# Designing a minibinder for a DUF4145 domain-containing protein

The target is a DUF4145 domain-containing protein from Oceanospirillales.

Target sequence: MSTLNVVKREGDHLTYSWLTLFAEEKLITQTWVETLDDQPQEAVFLEAFVSRFGRMQDTLADKLLPRWLQALAEKPGSQIETLNRAERLGVVNSVEGWLIARKLRNQLVHEYMENAREFAEAINIARDSSLMLLSTYNQLHHYAENKMLLTELPGLLNLPN

Starting binder: EKLRYHRKFEYEEKEFYEKVVEYLEEKGYDFEVMDIYEEDEPEFALLFVIVSEKAFEELKDLR

The two are predicted to dock like this:
């Protein structure tokens, strides 16, 4: 369960960056993106958010979910097979939502968004997808506690909404 | 010179980050630093320099 502790900490850090970047219900607009060059502190907050969004997503998808299924004596499989099983067990709400988040992370990390409107859209979707990641951790935590009867689990994440 | 560019360093890159800061100081560049840092969890720190375009281009070659 050390991976559960890692994801809890990654979730806390993502939450911090989420609150920092989206403070006071800030709307990420095309204009905000276009002025980013003149606001280097906001650009740093954005990159920190994107980094933490990607890190938590990677650890959840590549380590935590597969290791959790292995603990249930499930056969190892592809990432899509892992997400489908997690969805059937109620830990992942939507495989489609997860795949959207994965694509989005790759787009934001590569910073190859030539259109400020599209970049603003991607950031806003990442804001919502972050809540999905935090919720997935909490749903896995509940499963581990209630169905696997595990104890000494790390705490739940506080969703920033 | 406007400070419009930034470069991120992971905690594992802290030694290199310090060399970058020394380089900027030795060259006399104006720059700022920012740490995105959680209390008691330094292995999750993200370190940034905020620099001019000229400095940013020079940093691409620094090892």
């Amino acid at each position: 369960m050390s991976t559960l502790n890692v994801v809890k900490r990654e979730g806390d850090h993502l939450t911090y960056s989420w609150l920092t970047l989206f403070a006071e219900e800030k709307l990420i607009t095309q204009t905000w993106v276009e002025t980013l060059d003149d606001q280097p502190q906001e650009a740093v907050f954005l990159e920190a958010f994107v980094s933490r969004f990607g890190r938590m997503q990677d650890t959840l998808a590549d380590k935590l979910l597969p290791r959790w299924l292995q603990a249930l004596a499930e056969k190892p499989g592809s990432q899509i097979e892992t997400l489908n099983r997690a969805e059937r067990l109620g830990v992942v709400n939507s495989v489609e939502g997860w795949l959207i988040a994965r694509k989005l992370r790759n787009q934001l990390v590569h910073e190859y968004m030539e259109n400020a409107r599209e970049f603003a859209e991607a950031i806003n979707i990442a804001r919502d997808s972050s809540l999905m990641l935090l919720s997935t951790y909490n749903q896995l935590h509940h499963y581990a506690e209630n169905k696997m009867l595990l104890t000494e689990l790390p705490g739940l994440l506080n969703l920033p909404n | 010179e406007k400070l419009r560019y930034h470069r991120k360093f992971e905690y594992e890159e802290k030694e290199f980050y310090e060399k970058v800061v020394e380089y900027l100081e030795e060259k006399g560049y104006d720059f700022e630093v920012m740490d995105i840092y959680e209390e008691d969890e330094p292995e999750f720190a993200l370190l940034f320099v905020i620099v001019s375009e000229k400095a940013f281009e020079e940093l691409k070659d620094l090892r």

Every structure and outcome here is a computed prediction, not a measurement of binding.

## The binder's first strand and nearby loops

Problem: True or false: the Leu3→Met/Lys8→Glu/Phe44→His variant is predicted to bind less tightly than the running best, which is the starting design.

Solution: True, and by a wide margin, so the edits are dropped. In the starting binder, Leu3 grazes target Pro40, Lys8 lies against target Glu47 and hydrogen-bonds to Ser51, and Phe44 rests on target Arg9 and His13. The variant has no reliable placement. Putting a negative charge beside Glu47 and making position 44 smaller and more polar could both hurt, but their effects cannot be separated here.

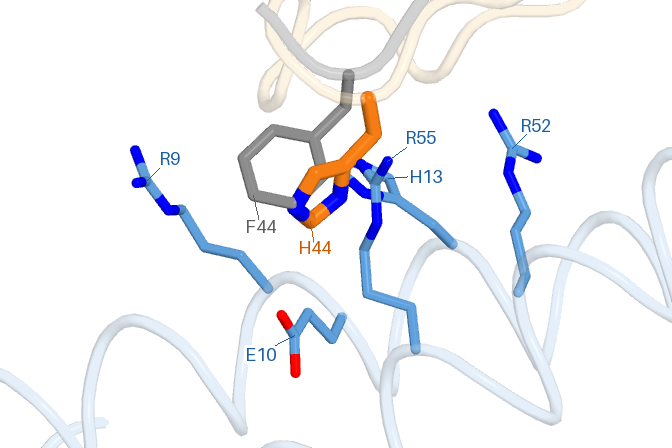
Phe44→His, overlaid on the earlier design's pose near target Arg9, Glu10 and His13, with the old side chain gray, the new one orange and target residues blue. These views use one predicted model apiece and draw its polar contacts as dashes; a bond that most other predictions lack is treated as absent in the text.

Problem: Glu41→Tyr: keep or toss, going by predicted binding?

Solution: Toss; modelled binding worsens. The binder's loop residue Glu41 sits against target Arg9 and His13 and hydrogen-bonds to the histidine. Tyrosine removes a negative charge from this neighborhood, which may matter, though the variant's pose is too uncertain to show new contacts.

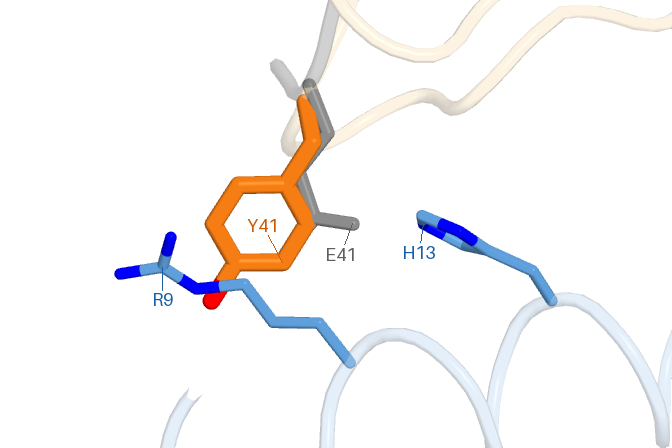
Glu41→Tyr beside target Arg9 and His13.

Problem: How does Tyr5→Phe compare with the running best in predicted affinity?

Solution: It matches closely, and Tyr5 stays. Neither side chain at this first-strand position makes a lasting contact with the target, so the lost hydroxyl seems to have no job at the interface.

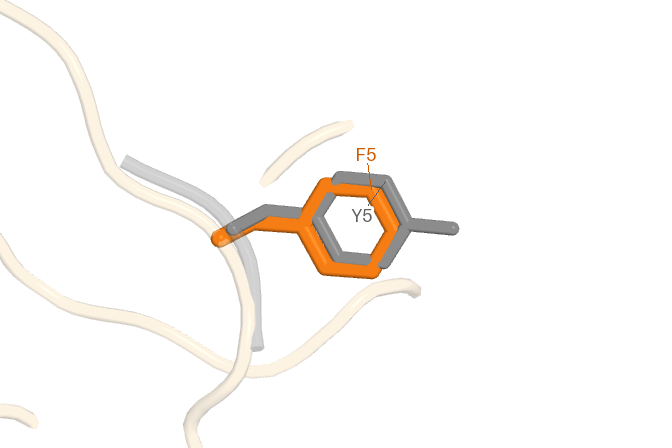
Tyr5→Phe, with no target residue near enough to draw.

Problem: What is the predicted binding consequence of His6→Leu/Lys8→Ala/Glu38→Phe?

Solution: Decline. The running best is unchanged. Binder His6 packs against target Ala43, Val44 and Glu47 and hydrogen-bonds to Glu47, which Lys8 also touches. In a loop, binder Glu38 leans on target His13. All three replacements are nonpolar and cannot form side-chain hydrogen bonds. That is a plausible cost, but the pose is unresolved and no single edit can be blamed.

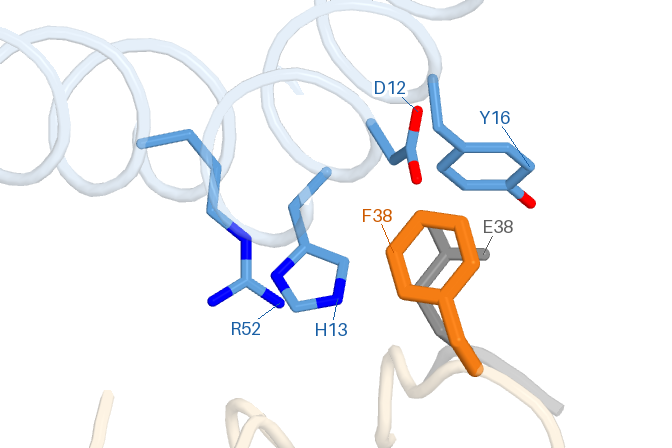
Glu38→Phe near target Asp12, His13, Tyr16 and Arg52.

## The second strand and the loop beyond it

Problem: Is Met34→Thr expected to make the binder stick better?

Solution: No, predicted binding stays roughly where it was, and Met34 is retained. This second-strand methionine reaches target Gln41, Val44 and Phe45, whereas the shorter threonine reaches only Val44. Elsewhere, binder Arg4 stops packing against target Asp37, but binder Tyr11 picks up target Arg55 and binder Ile36 picks up target Tyr16. The gains may offset the losses.

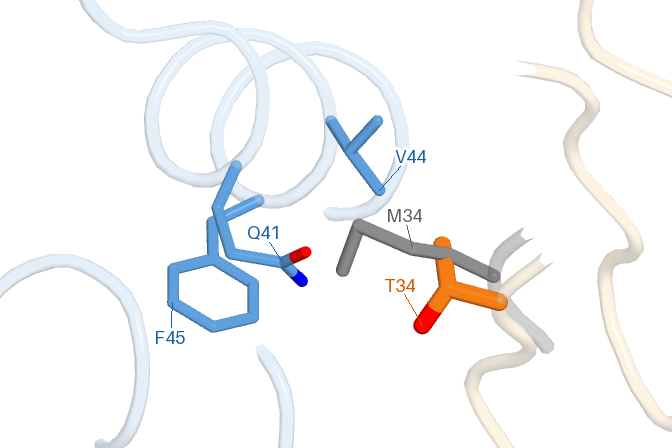
Met34→Thr facing target Gln41, Val44 and Phe45.

Problem: True or false: the Glu38→Asp variant is predicted to bind less tightly than the running best.

Solution: False; it is predicted to bind more tightly and becomes the running best. Binder Glu38 packs against target His13, while aspartate, with the same charge and one less carbon, only brushes Asp12 and His13. These contacts do not explain the gain. The shorter side chain may simply suit the loop better.

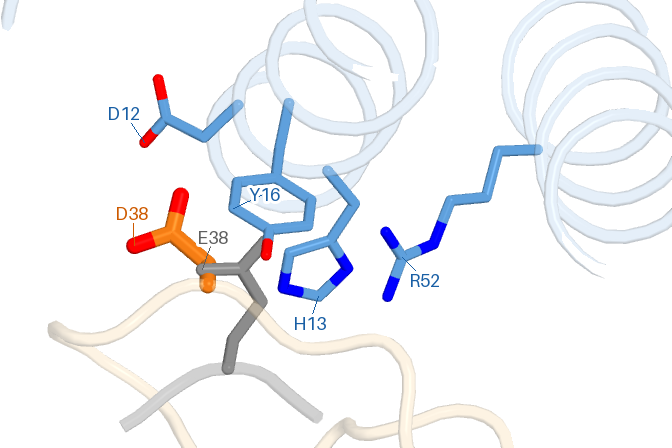
Glu38→Asp near target Asp12, His13, Tyr16 and Arg52.

## Polar contacts along the target's helices

Problem: Lys8→Leu: keep or toss, as far as modelled binding goes?

Solution: Toss; predicted binding worsens sharply. In the running best, binder Lys8 lies against target Glu47 and Ser51. With leucine, no dependable pose emerges. Leucine offers hydrocarbon surface but no positive tip, which suggests that charge or reach matters beside the acidic Glu47.

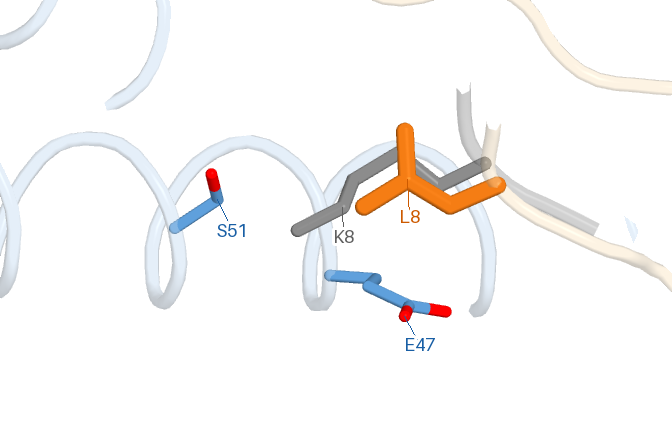
Lys8→Leu next to target Glu47 and Ser51.

Problem: How does Glu10→Asp/Tyr11→Thr/Glu12→His compare with the running best in computed affinity?

Solution: It falls short and is set aside. At the end of the first strand and in the following loop, all three original binder residues engage target Arg55. Glu10 and Glu12 form salt bridges, and Tyr11 packs and hydrogen-bonds. Glu10 also hydrogen-bonds to target Ser51. None of the replacements holds a steady contact, even the still acidic Asp10, so the decline probably reflects the loss of this cluster.

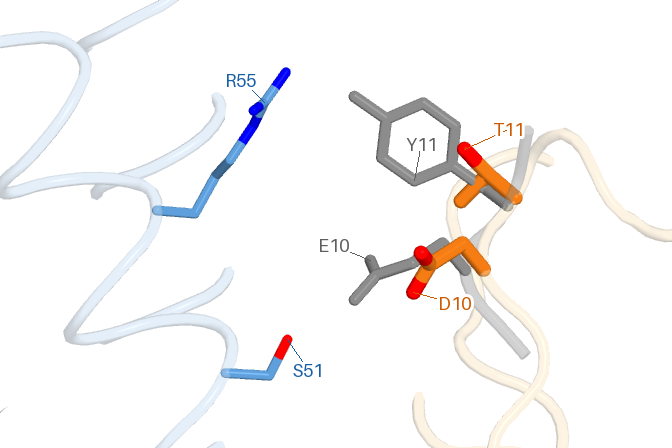
Glu10→Asp and Tyr11→Thr near target Ser51 and Arg55.

Problem: Give a verdict on the predicted binding effect of Glu41→Tyr, now that the binder carries Asp38.

Solution: Decline. Glu41 stays, forming a salt bridge with target Arg9 and a hydrogen bond with His13. The variant's tyrosine packs against target Arg9, Asp12 and His13 and hydrogen-bonds to Asp12. In this setting, the extra packing apparently does not repay the lost charge pair.

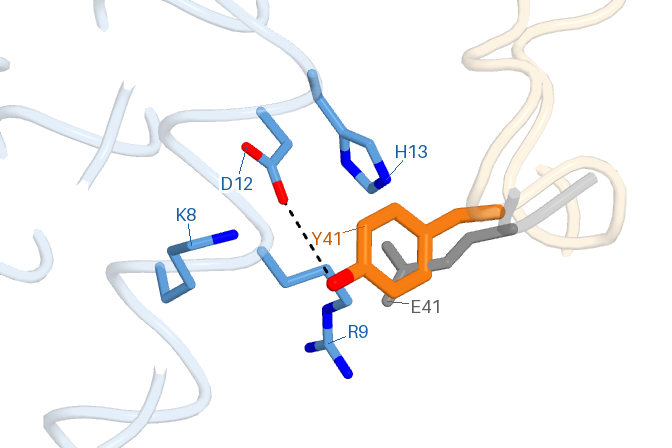
Glu41→Tyr among target Lys8, Arg9, Asp12 and His13.

Problem: Does Lys8→Ser give the binder a better predicted grip on the target?

Solution: No, it makes modelled binding far worse, and Lys8 remains. The lysine's contacts with target Glu47 and Ser51 give way to an uncertain pose. Serine can hydrogen-bond but is short and neutral, so polarity alone seems insufficient here.

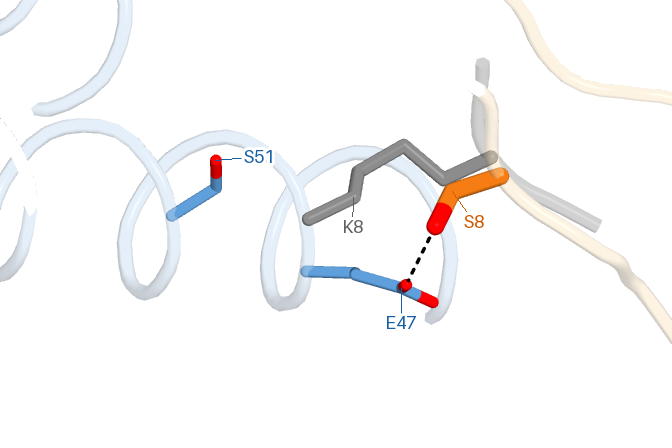
Lys8→Ser next to target Glu47 and Ser51.

## Strands around target Val44

Problem: True or false: the Ile36→Trp variant is computed to bind less tightly than the running best.

Solution: False; it is computed to bind more tightly and takes over as the running best. On the second strand, binder Ile36 touches target Tyr16, Val44, Phe45 and Ala48, and its backbone hydrogen-bonds to Arg52. Tryptophan keeps only the first three partners, but its broad ring may cover this partly aromatic patch better. Other contacts shift too: binder Glu43 gains a backbone hydrogen bond to target Arg55, binder Phe44 meets target Glu10, and binder Glu10 loses its salt bridge to Arg55.

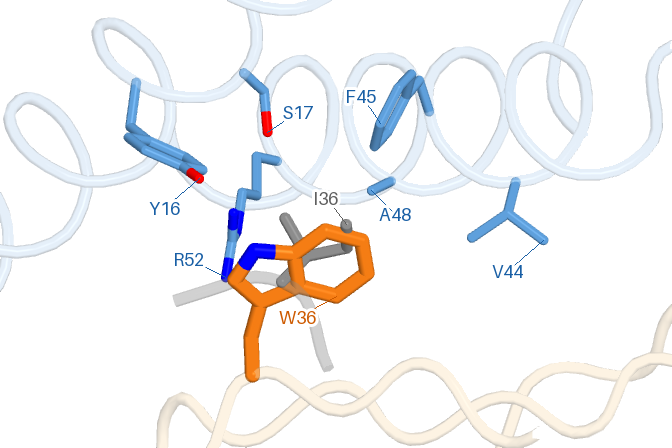
Ile36→Trp near target Tyr16, Val44, Phe45, Ala48 and Arg52.

Problem: His6→Val: keep or toss, judged on expected binding?

Solution: Toss; predicted binding drops steeply. Binder His6 packs against target Ala43 and Val44 while hydrogen-bonding to Glu47. Valine keeps only Val44, and binder Lys8 also loses its packing against Glu47. A new hydrogen bond from binder Glu10 to target Ser51 does not rescue the variant. Histidine probably suits this spot because one ring serves both nonpolar and acidic neighbors.

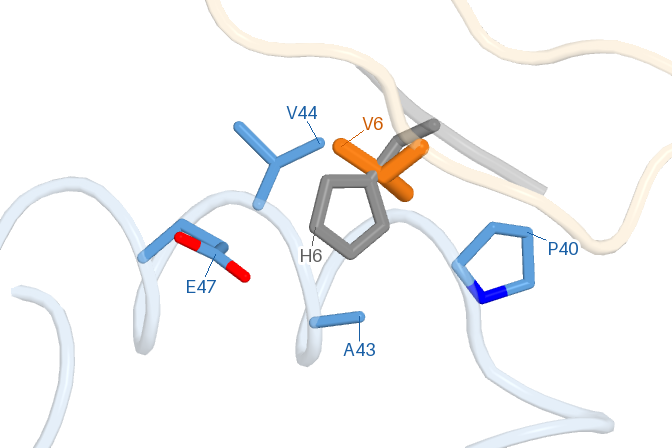
His6→Val near target Pro40, Ala43, Val44 and Glu47.

## The binder's loops and third strand

Problem: Where does Glu41→Tyr/Leu47→Phe/Ser52→Asn stand against the running best in predicted affinity?

Solution: It comes out ahead, and all three edits are carried forward. Binder Glu41 gives up its salt bridge to target Arg9 and hydrogen bond to His13, and Tyr41 packs against target Val6 and Arg9. Binder Asp38 now supplies both lost polar interactions. Binder positions 47, on the third strand, and 52, in a loop, make no steady target contact before or after.

The handover to Asp38 may explain why tyrosine is acceptable here after two declines. However, those variants lacked Trp36 as well as the two accompanying edits, so no single edit earns the credit.

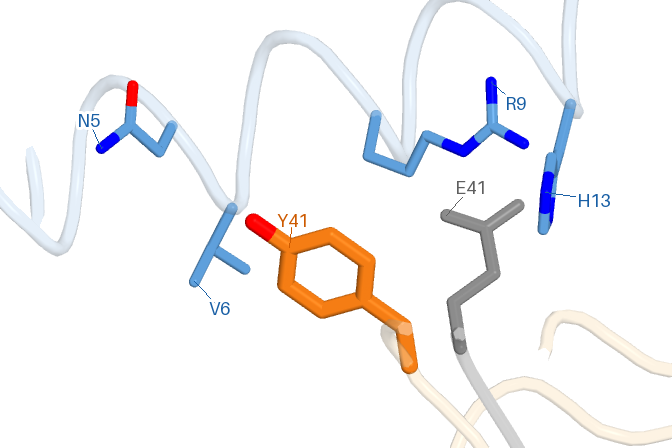
Glu41→Tyr near target Asn5, Val6, Arg9 and His13.

## The first strand and the loop facing target Arg9

Problem: What does Lys8→Leu do to predicted binding in this running best?

Solution: Decline, and a large one, so Lys8 is kept. Here the lysine both packs against target Glu47 and forms a salt bridge with it. Leucine preserves the packing, and binder Trp36 gains contact with target Ala48, but the salt bridge is gone. This points to the positive charge, which glutamate, alanine and serine also lack.

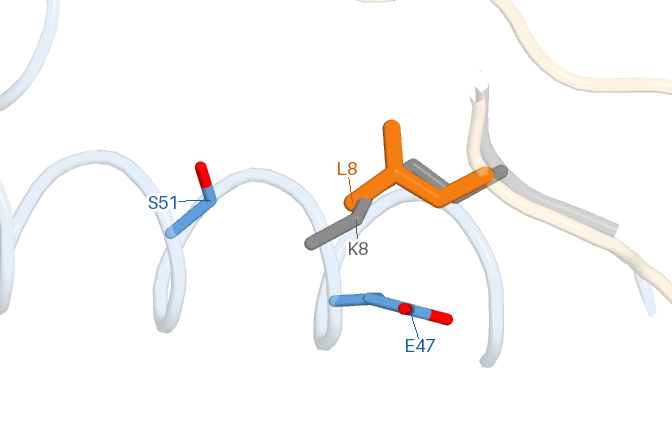
Lys8→Leu beside target Glu47 and Ser51.

Problem: Would Phe44→Arg be expected to help the binder hold the target?

Solution: No, it makes predicted binding much worse and is discarded. The binder's loop residue Phe44 nestles among target Val6, Arg9, Glu10, His13 and Arg55. Arginine could in principle pair with Glu10, but it removes the aromatic ring and brings positive charge near two target arginines. Either could hurt; the variant cannot be placed with enough confidence to tell.

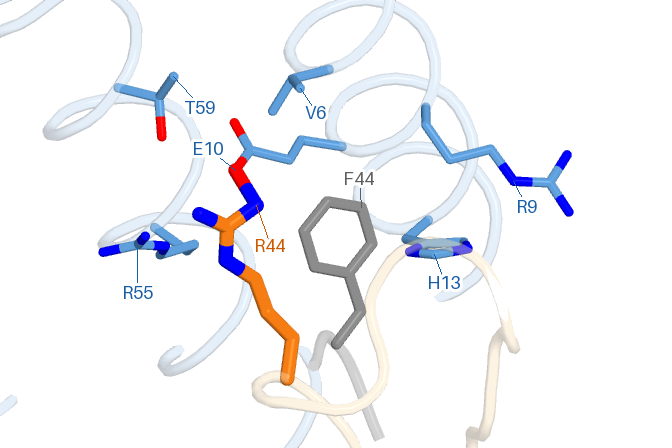
Phe44→Arg among target Val6, Arg9, Glu10, His13 and Arg55.

Problem: True or false: the Tyr5→Phe variant is predicted to bind less tightly than the current running best.

Solution: False; modelled binding is roughly equal, and Tyr5 stays. Again, neither side chain holds on to the target. A hydrogen bond between binder Glu32 and target Gln41 disappears at little apparent cost.

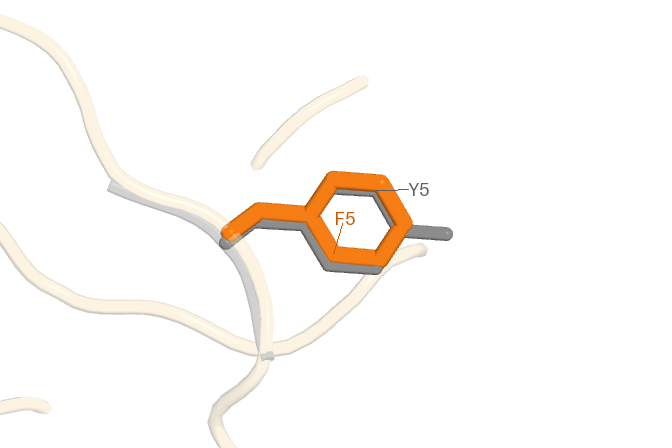
Tyr5→Phe, too far from the target for any of its residues to appear.

## The whole interface

The overall best carries Ile36→Trp/Glu38→Asp/Glu41→Tyr/Leu47→Phe/Ser52→Asn. Its predicted binding is far better than the starting design's, and its interface is modelled with confidence.

Final binder: EKLRYHRKFEYEEKEFYEKVVEYLEEKGYDFEVMDWYDEDYPEFALFFVIVNEKAFEELKDLR

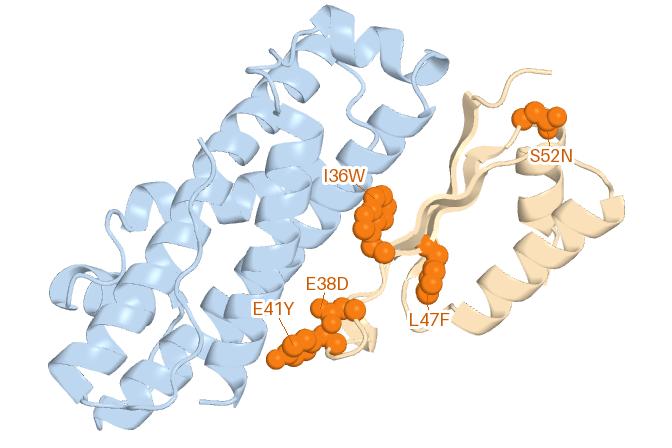
The final complex, with the target pale blue, the binder pale orange and side chains that differ from the start as orange spheres.

The predictions favor a binder that covers the target's nonpolar patch around Val44, Phe45 and Tyr16. Tryptophan is preferred to isoleucine at binder position 36. Met34 also lies there, with threonine tolerated, while binder Leu46, Phe48 and Ile50 extend the packing but were never varied.

Beside that patch, the models favor two partners for target Glu47: a hydrogen-bonding histidine at binder position 6 and a long, positive lysine at position 8. Around target Arg9 and His13, they favor phenylalanine at binder position 44 and a nearby acid, supplied by Asp38 in the best design.

The edits to avoid, on these predictions, are those that remove the charge at binder position 8, put an aliphatic residue at 6 or arginine at 44, or strip the contacts of positions 10 to 12 with target Arg55 all at once. Tyrosine at 41 is favored only in the combination where Asp38 takes over the polar contacts.